User: The target is a glutaredoxin-like protein from Acidobacteriota.

Target sequence: MEVKVYGTSWCEDTQRTLKQLSGFGVAYEYIDIEQDTEAARWVREQNGGKQRTPTLEVGGQILSVPDEEELESVLREKGFMA

Starting antibody Fv, numbered sequentially along each chain: VH: QVQLVQSGAEVKKPGSSVKVSCKASGGDSNLFAVSWVRQAPGQGLEWMGWIIALFDKTNYAQKFQGRVIITADESSNTAYMELNSLKSEDTAVYYCAKGVDDDDDDDDDDVGIPFSIWGQGTMVTVSS VL: DIVLTQTPLSLPVSLGDQASISCRSSQSMDDSDGYNNLHWYLQKPGQSPKLLIYKVSKRFSGVPDRFSGSGSGTDFTLKISRVEAEDLGVYFCSQIGRDRRTTFGAGTKLELK

Backbone model:
């Protein structure tokens, strides 16, 4: 069971989300879509053709540019946080 | 609203080192990624390198490889540029600069807006 | 690395003139890495550079609409429709690649005749 974060190292929202996940103690896989053309395409497919970062897969659920409250809620629902 | 505030001017002897600081403050004061650019008197702009603070990942211009060290302290929102083995041609104003996220609803808009925020510059004079 | 060549290096004008500054890159910037990533900065004496135009043609916040950018491939242009005194200074084009390695043009000094 995993949390995946698709983003770019240069995106402030991506970095903010990664810091939030670390602060929650949640392990994640980071996919840099600037280095992965197929991942970038997948991100656009999840977002109506737009490259929105970060896009997360949390236990199969897709989140697009979540705020901290939304992220925490989904993490708890999916069992990544107590 | 974010500001980058740099350390003060320095006078150095050839062969020594200088370490310039760049602190992010105001607004959302997180560093994120910082680039360093210098400008010798009467000359153009010369990119030195960047750091992505969260990943402690750096990339240096070939000219400075081996002499420049760029670091960041997340807890103080401060980036540093250290230039070693100083020569008179290193006399310059040293700037830090950062971009911001581009809020435009374009398909490729997550690339960001480059170098939209600049520090005030730090004059480093290398003289014997 | 990409070399950016600006012309002219000095551009004498009268206030109210239209001004045009060219930046030519040593390699095409079309779609080879997916970016329209040529940018323009103005540096006034004693000041830090300030962003004017990013991604070829987008005006940064607060930049007057008399500034416009255009171009593709290797040939890029910054235009000022009516030069004002506050526009005097040195203009730099800049390229930032996919790896964020950056180059600058040598600059164009916009100055009064």
């Amino acid at each position: 069971m995993e949390v995946k974060v698709y983003g770019t190292s240069w995106c402030e929202d991506t970095q903010r989300t990664l810091k939030q996940l670390s602060g929650f103690g949640v392990a994640y896989e980071y996919i840099d879509i600037e280095q992965d053309t197929e991942a970038a395409r997948w991100v656009r497919e999840q977002n109506g053709g737009k490259q929105r970062t970060p896009t997360l897969e949390v236990g199969g659920q897709i989140l697009s540019v979540p705020d901290e409250e939304e992220l925490e809620s989904v993490l708890r629902e999916k069992g990544f946080m107590a | 609203q974010v500001q980058l505030v740099q350390s003060g001017a320095e006078v150095k002897k050839p062969g020594s080192s200088v370490k310039v600081s760049c602190k992010a403050s105001g607004g959302d004061s997180n560093l994120f990624a910082v680039s360093w650019v210098r400008q010798a008197p009467g000359q153009g702009l010369e990119w030195m390198g960047w750091i992505i603070a969260l990943f402690d990942k750096t990339n240096y211009a070939q000219k400075f490889q081996g002499r420049v060290i760029i670091t960041a302290d997340e807890s103080s929102n401060t980036a540093y540029m250290e230039l070693n083995s100083l020569k008179s041609e290193d006399t310059a104003v040293y700037y830090c600069a950062k971009g911001v996220d581009d809020d435009d609803d374009d398909d490729d808009d997550d690339v960001g807006i480059p170098f939209s925020i600049w520090g005030q510059g730090t004059m480093v004079t290398v003289s014997s | 690395d990409i070399v950016l060549t600006q012309t002219p290096l000095s551009l004498p004008v009268s206030l109210g003139d239209q001004a045009s500054i060219s930046c030519r890159s040593s390699q095409s910037m079309d779609d080879s890495d997916g970016y329209n990533n040529l940018h323009w900065y103005l540096q006034k004496p004693g000041q830090s550079p300030k962003l004017l135009i990013y991604k070829v043609s987008k005006r940064f916040s607060g930049v007057p609409d008399r500034f416009s950018g255009s171009g593709s491939g290797t040939d890029f242009t910054l235009k000022i429709s009516r030069v004002e005194a506050e526009d005097l200074g040195v203009y730099f084009c800049s390229q930032i690649g996919r790896d964020r390695r950056t180059t600058f043009g040598a600059g164009t000094k916009l100055e009064l005749k």

Model: All structures and outcomes here are computed predictions, not measurements.

User: What happens to binding if we go with VH I52→F?

Model: Predicted binding gets weaker. In CDR-H2, isoleucine rests against target S9 and W10, whereas phenylalanine meets target Y30 and the pose shifts. Some new contacts form, but VH A33 leaves target W10, VH F32 leaves target E12, and VH L54 leaves target Q15. The ring seems too bulky for the original fit.

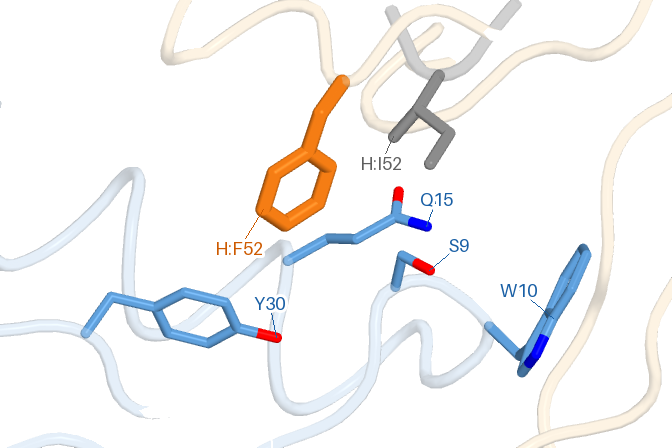
VH I52→F is shown with target S9, W10, Q15 and Y30, with the old side chain gray, the new one orange and target residues blue. Dashes in these pictures mark polar contacts in a single prediction; the text goes by what most predictions agree on, which may be fewer bonds.

User: What is the net effect of putting VH F55→Y into the parent sequence?

Model: A net loss in predicted binding. This CDR-H2 phenylalanine lies against target S9, L18 and Y30, and tyrosine gives up the Y30 contact. The swap adds only a hydroxyl, so this largely nonpolar patch may have trouble accommodating a polar tip.

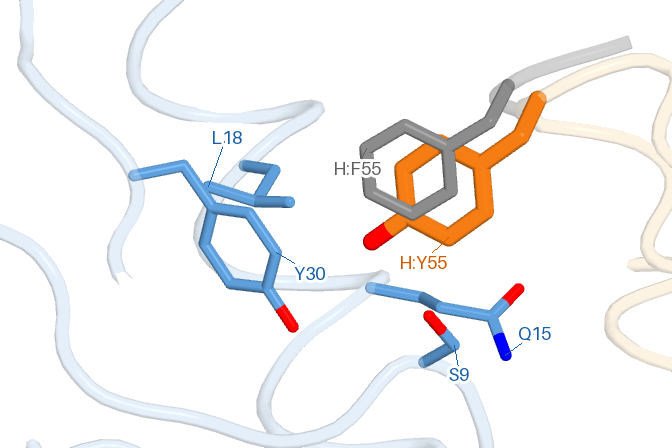
VH F55→Y is shown with target S9, Q15, L18 and Y30.

User: Should I expect VH F32→K to boost binding?

Model: No, expect a decline. The CDR-H1 phenylalanine covers E12, Q15 and R16 on a target helix. The mutant cannot be placed reliably, so its contacts are unknown, though a flexible, charged lysine is plausibly a poor substitute for a flat ring.

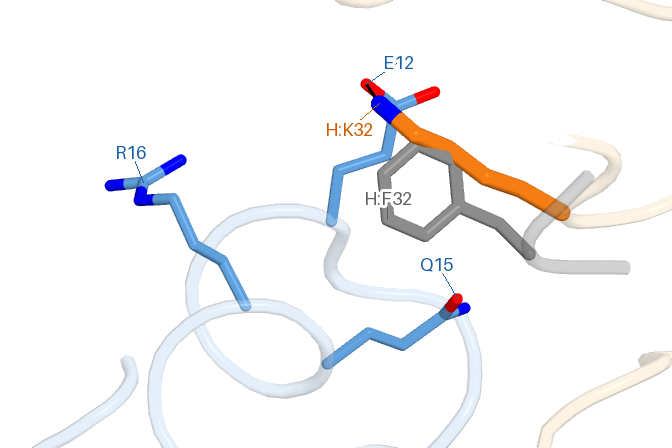
VH F32→K is shown with target E12, Q15 and R16.

User: What happens if we go with VH K98→N?

Model: Predicted binding is roughly unchanged. The CDR-H3 lysine forms a salt bridge with target E12, while asparagine finds no lasting partner. VH D101 also loses its hydrogen bond to the target D13 backbone. VH F32 may compensate, gaining contact with target W10 and a backbone hydrogen bond to target Q15.

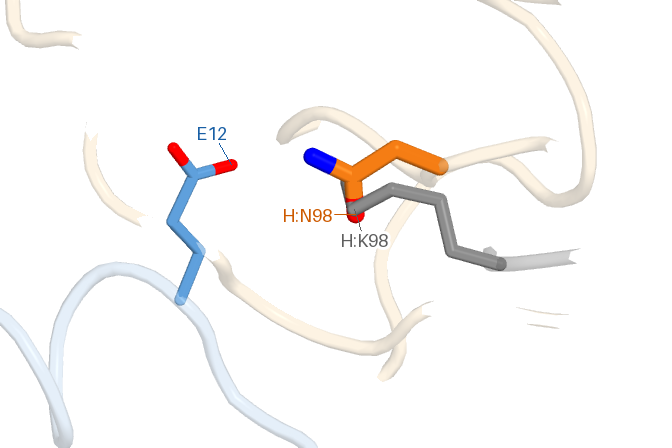
VH K98→N is shown with target E12.

User: What is the net effect of VH F32→H?

Model: A net loss in modelled binding. Histidine stays against target E12 and Q15 and hydrogen-bonds to both, but lacks phenylalanine's contact with target R16. Broad coverage by a nonpolar ring appears to be worth more here than added hydrogen bonds, which must compete with water.

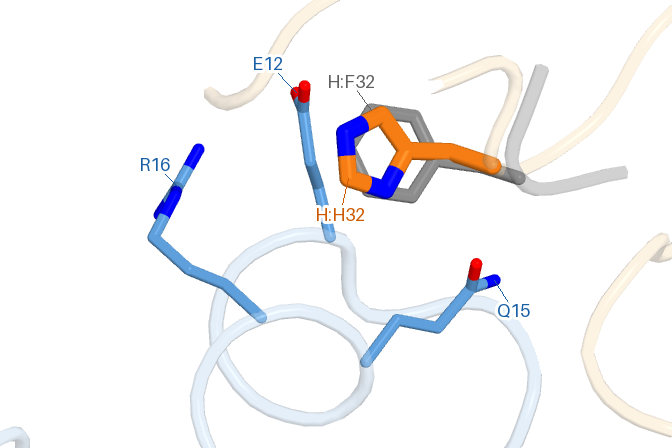
VH F32→H is shown with target E12, Q15 and R16.

User: Should I expect a boost from VH D105→S?

Model: No, expect no real change. The CDR-H3 aspartate pairs with target R52, and serine gives up that salt bridge without a stable replacement. The pairing seems to contribute little, perhaps because the attraction barely repays the cost of drawing both charges out of water.

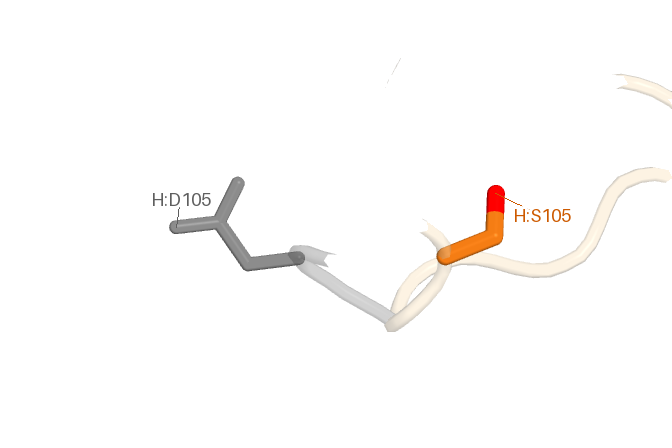
VH D105→S is shown with the old binder laid onto the new pose and no target residue near enough to draw.

User: What happens to binding with VH D107→N?

Model: Very little, according to the prediction. This CDR-H3 aspartate only grazes target K50 and Q51, and asparagine just brushes target Q51, R52, T53 and V65. Neither engages firmly, which may be why removing the charge makes so little difference.

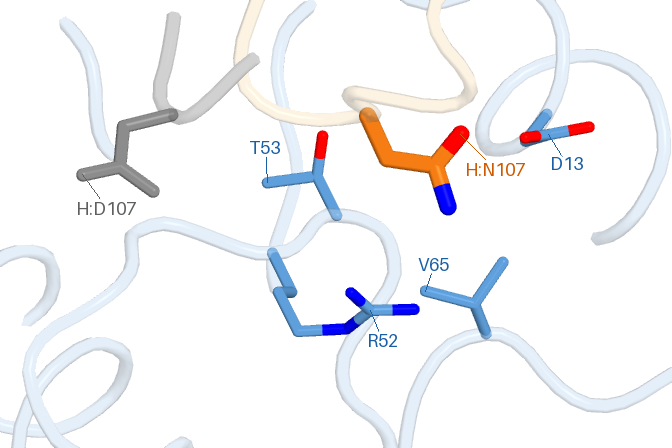
VH D107→N is shown with target D13, R52, T53 and V65, with the old binder laid onto the new pose.

User: What is the net effect of altering the parent sequence with VH D101→G?

Model: No net effect is predicted. The CDR-H3 aspartate leans on target E12 and hydrogen-bonds to the backbone of target E12 and D13, but also brings its negative charge close to theirs. Glycine hardly reaches E12. Losing useful contacts and relieving repulsion may roughly cancel.

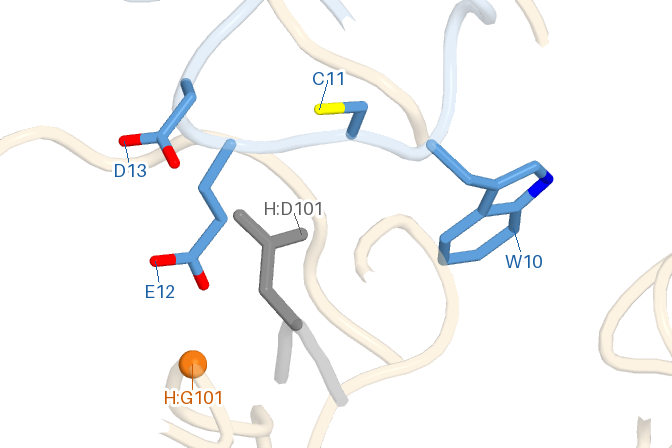
VH D101→G is shown with target W10, C11, E12 and D13.

User: Should I expect VH D101→S to strengthen binding?

Model: No, expect it to stay about level. Serine only skims target E12 and D13, without aspartate's hydrogen bonds to their backbone. As with glycine, the likely benefit of removing the charge seems offset by the loss of close contact.

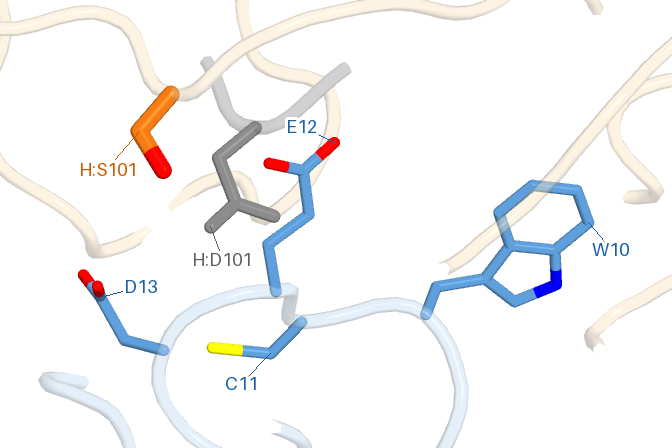
VH D101→S is shown with target W10, C11, E12 and D13.

User: What happens if we go with VL R98→E?

Model: Nothing much happens to predicted binding. Neither arginine nor glutamate keeps hold of the target from this CDR-L3 position, which probably explains why even a charge reversal is tolerated.

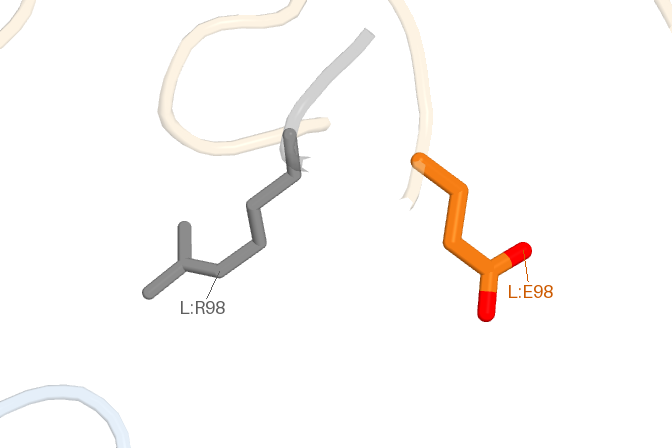
VL R98→E is shown with the old binder laid onto the new pose and no target residue within drawing range.

User: What is the net effect of VL R98→K?

Model: No net effect on computed binding. Lysine keeps the positive charge and, like arginine, has no consistent target partner. A contact appears between VH D110 and target T8, without evident benefit. The parent sequence is still the starting design.

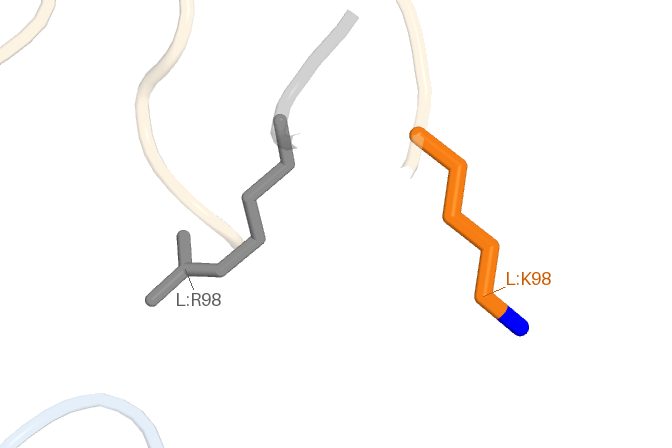
VL R98→K is shown with the old binder laid onto the new pose and no target residue close enough to include.

User: Should I expect VH L54→V to boost binding?

Model: Yes, a boost is predicted, and this mutant becomes the parent sequence. In CDR-H2, leucine touches target Q15, L18 and K19, while valine keeps only Q15. The salt bridge from VL R100 to target E34 also disappears. These losses do not explain the gain, though a compact nonpolar side chain may sit more comfortably against the helix.

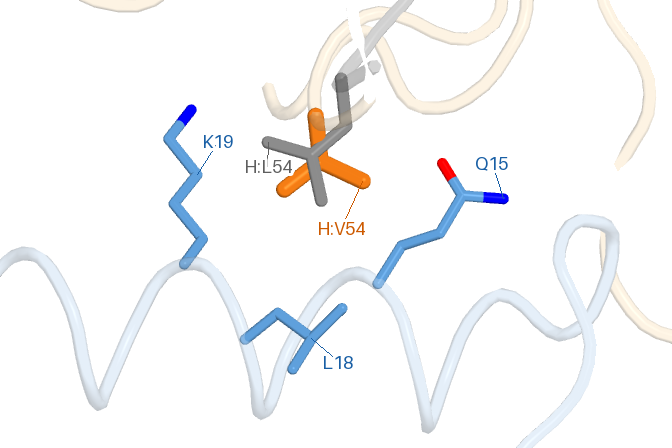
VH L54→V is shown with target Q15, L18 and K19.

User: What happens to binding if we go with VH D103→L?

Model: Predicted binding improves, so the swap joins VH L54→V in the parent sequence. Neither side chain holds a stable contact with the target, so the contacts offer no explanation. Removing a charge from the very acidic CDR-H3 might alter the loop's preferred shape, but that is conjecture.

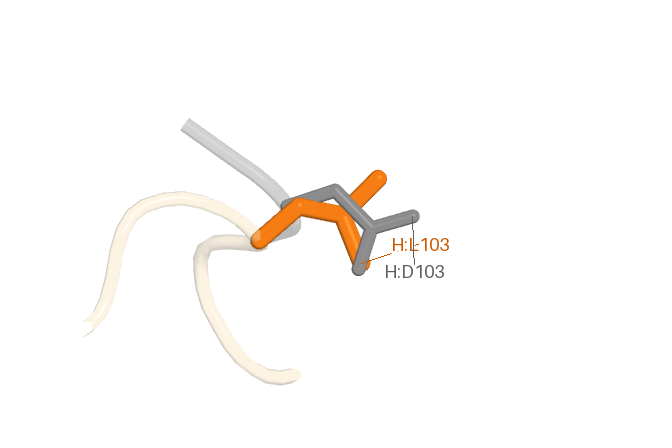
VH D103→L is shown with no target residue near enough to draw.

User: What is the net effect of putting VL R100→Y into this parent sequence?

Model: A large net loss in predicted binding. Both side chains lie against target W10 from CDR-L3. Elsewhere, VH N77 loses a hydrogen bond to target K19 and VH D110 gains one to target T53, an exchange that hardly explains so steep a drop. Arginine's salt bridge to target E34 is already absent from the parent sequence, so losing it is not the explanation either.

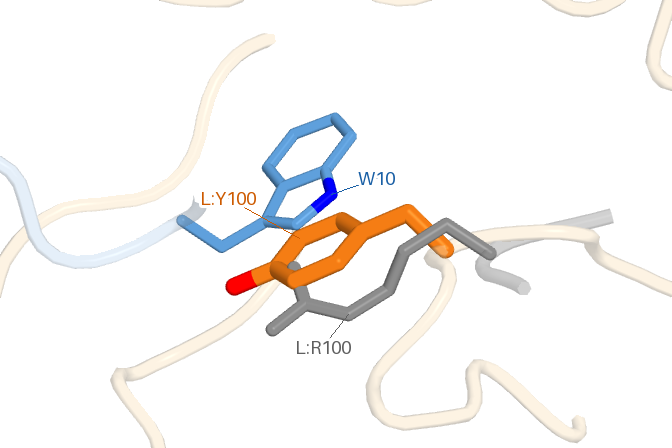
VL R100→Y is shown with target W10.

User: Should I expect a boost from VH F32→L?

Model: No, expect weaker binding. Leucine keeps none of phenylalanine's contacts with target E12, Q15 and R16, and VH L31 takes over against E12 and Q15. VH N77 loses its hydrogen bond to target K19, while VH N30 switches to a backbone hydrogen bond with it. Taken with lysine and histidine, this suggests that the site prefers a side chain that is both flat and nonpolar.

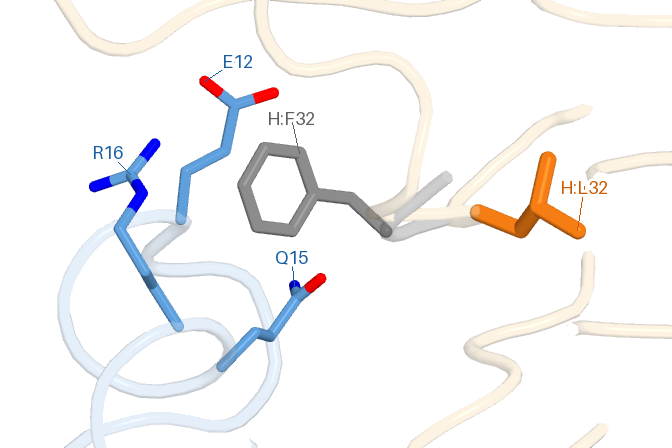
VH F32→L is shown with target E12, Q15 and R16.

User: What happens to binding with VH V54→E?

Model: It is predicted to get much weaker. Valine rests on target Q15, while the mutant has no trustworthy pose from which to read contacts. Both leucine and valine fare better, so a plausible cause is the cost of partly burying a charge near nonpolar target L18.

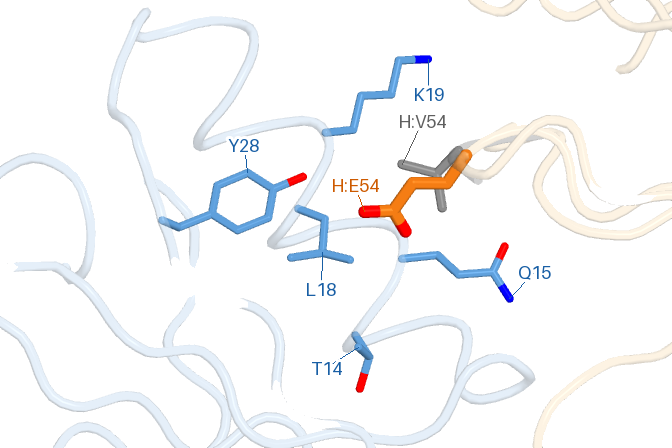
VH V54→E is shown with target T14, Q15, L18, K19 and Y28, with the mutant laid onto the earlier design's pose.

User: What is the net effect of VH D101→Q?

Model: A net gain in predicted binding, and the swap is kept. In the current parent sequence, aspartate presses against target E12, putting like charges together. Glutamine contacts target C11 and E12 and hydrogen-bonds to the backbone of target W10 and E12. Glycine and serine remove the charge without a gain, albeit in the starting design, so the advantage probably comes from combining neutrality with reach and hydrogen bonding.

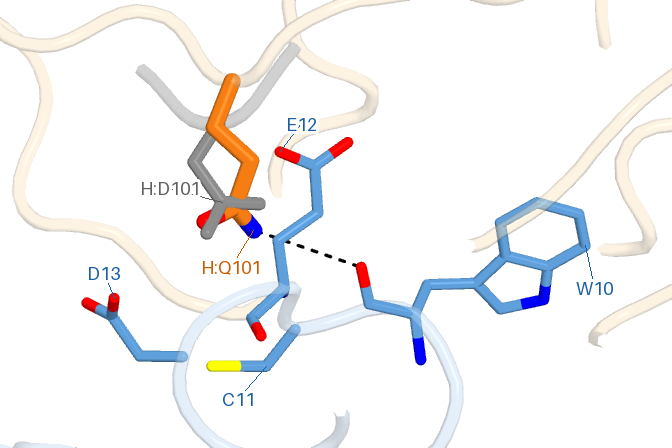
VH D101→Q is shown with target W10, C11, E12 and D13.

User: Which design comes out best overall?

Model: The one carrying VH L54→V, D103→L and D101→Q. Its predicted binding is far better than that of the starting design, and its interface is modelled with confidence.

Final sequence: VH: QVQLVQSGAEVKKPGSSVKVSCKASGGDSNLFAVSWVRQAPGQGLEWMGWIIAVFDKTNYAQKFQGRVIITADESSNTAYMELNSLKSEDTAVYYCAKGVQDLDDDDDDDVGIPFSIWGQGTMVTVSS VL: DIVLTQTPLSLPVSLGDQASISCRSSQSMDDSDGYNNLHWYLQKPGQSPKLLIYKVSKRFSGVPDRFSGSGSGTDFTLKISRVEAEDLGVYFCSQIGRDRRTTFGAGTKLELK

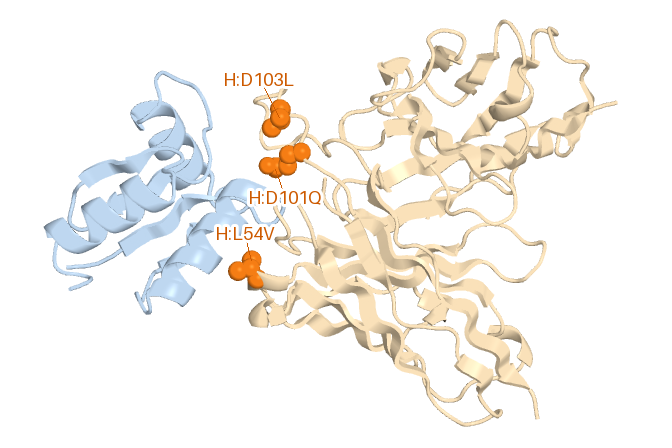
The whole final complex is shown with the target pale blue, the binder pale orange and the side chains that differ from the start as orange spheres.

User: What does this target want from a binder?

Model: The predictions favor well-fitted nonpolar side chains over the target's W10 loop and the adjoining helix. Target W10 is surrounded by VH A33, W50 and I52 together with VL R100. Phenylalanine is preferred at VH 32, across target E12, Q15 and R16, and at VH 55, against target S9, L18 and Y30. A compact valine suits VH 54, which meets target Q15 and L18 in the final model.

Among polar contacts, they favor a neutral glutamine at VH 101 that reaches the target backbone beside acidic E12. VH D28 pairs with target R16, and VH N30, E74 and N77 engage target K19, although no swap tests those binder residues directly. Leucine is favored over aspartate at VH 103 for no visible reason, while the swaps at VH 98, 105 and 107 and VL 98 matter little.

The predictions argue against a bulky ring at VH 52, a negative charge at VH 54, an added hydroxyl at VH 55, lysine, histidine or leucine at VH 32, and tyrosine in place of VL R100. The steepest predicted losses come from glutamate at VH 54 and tyrosine at VL 100.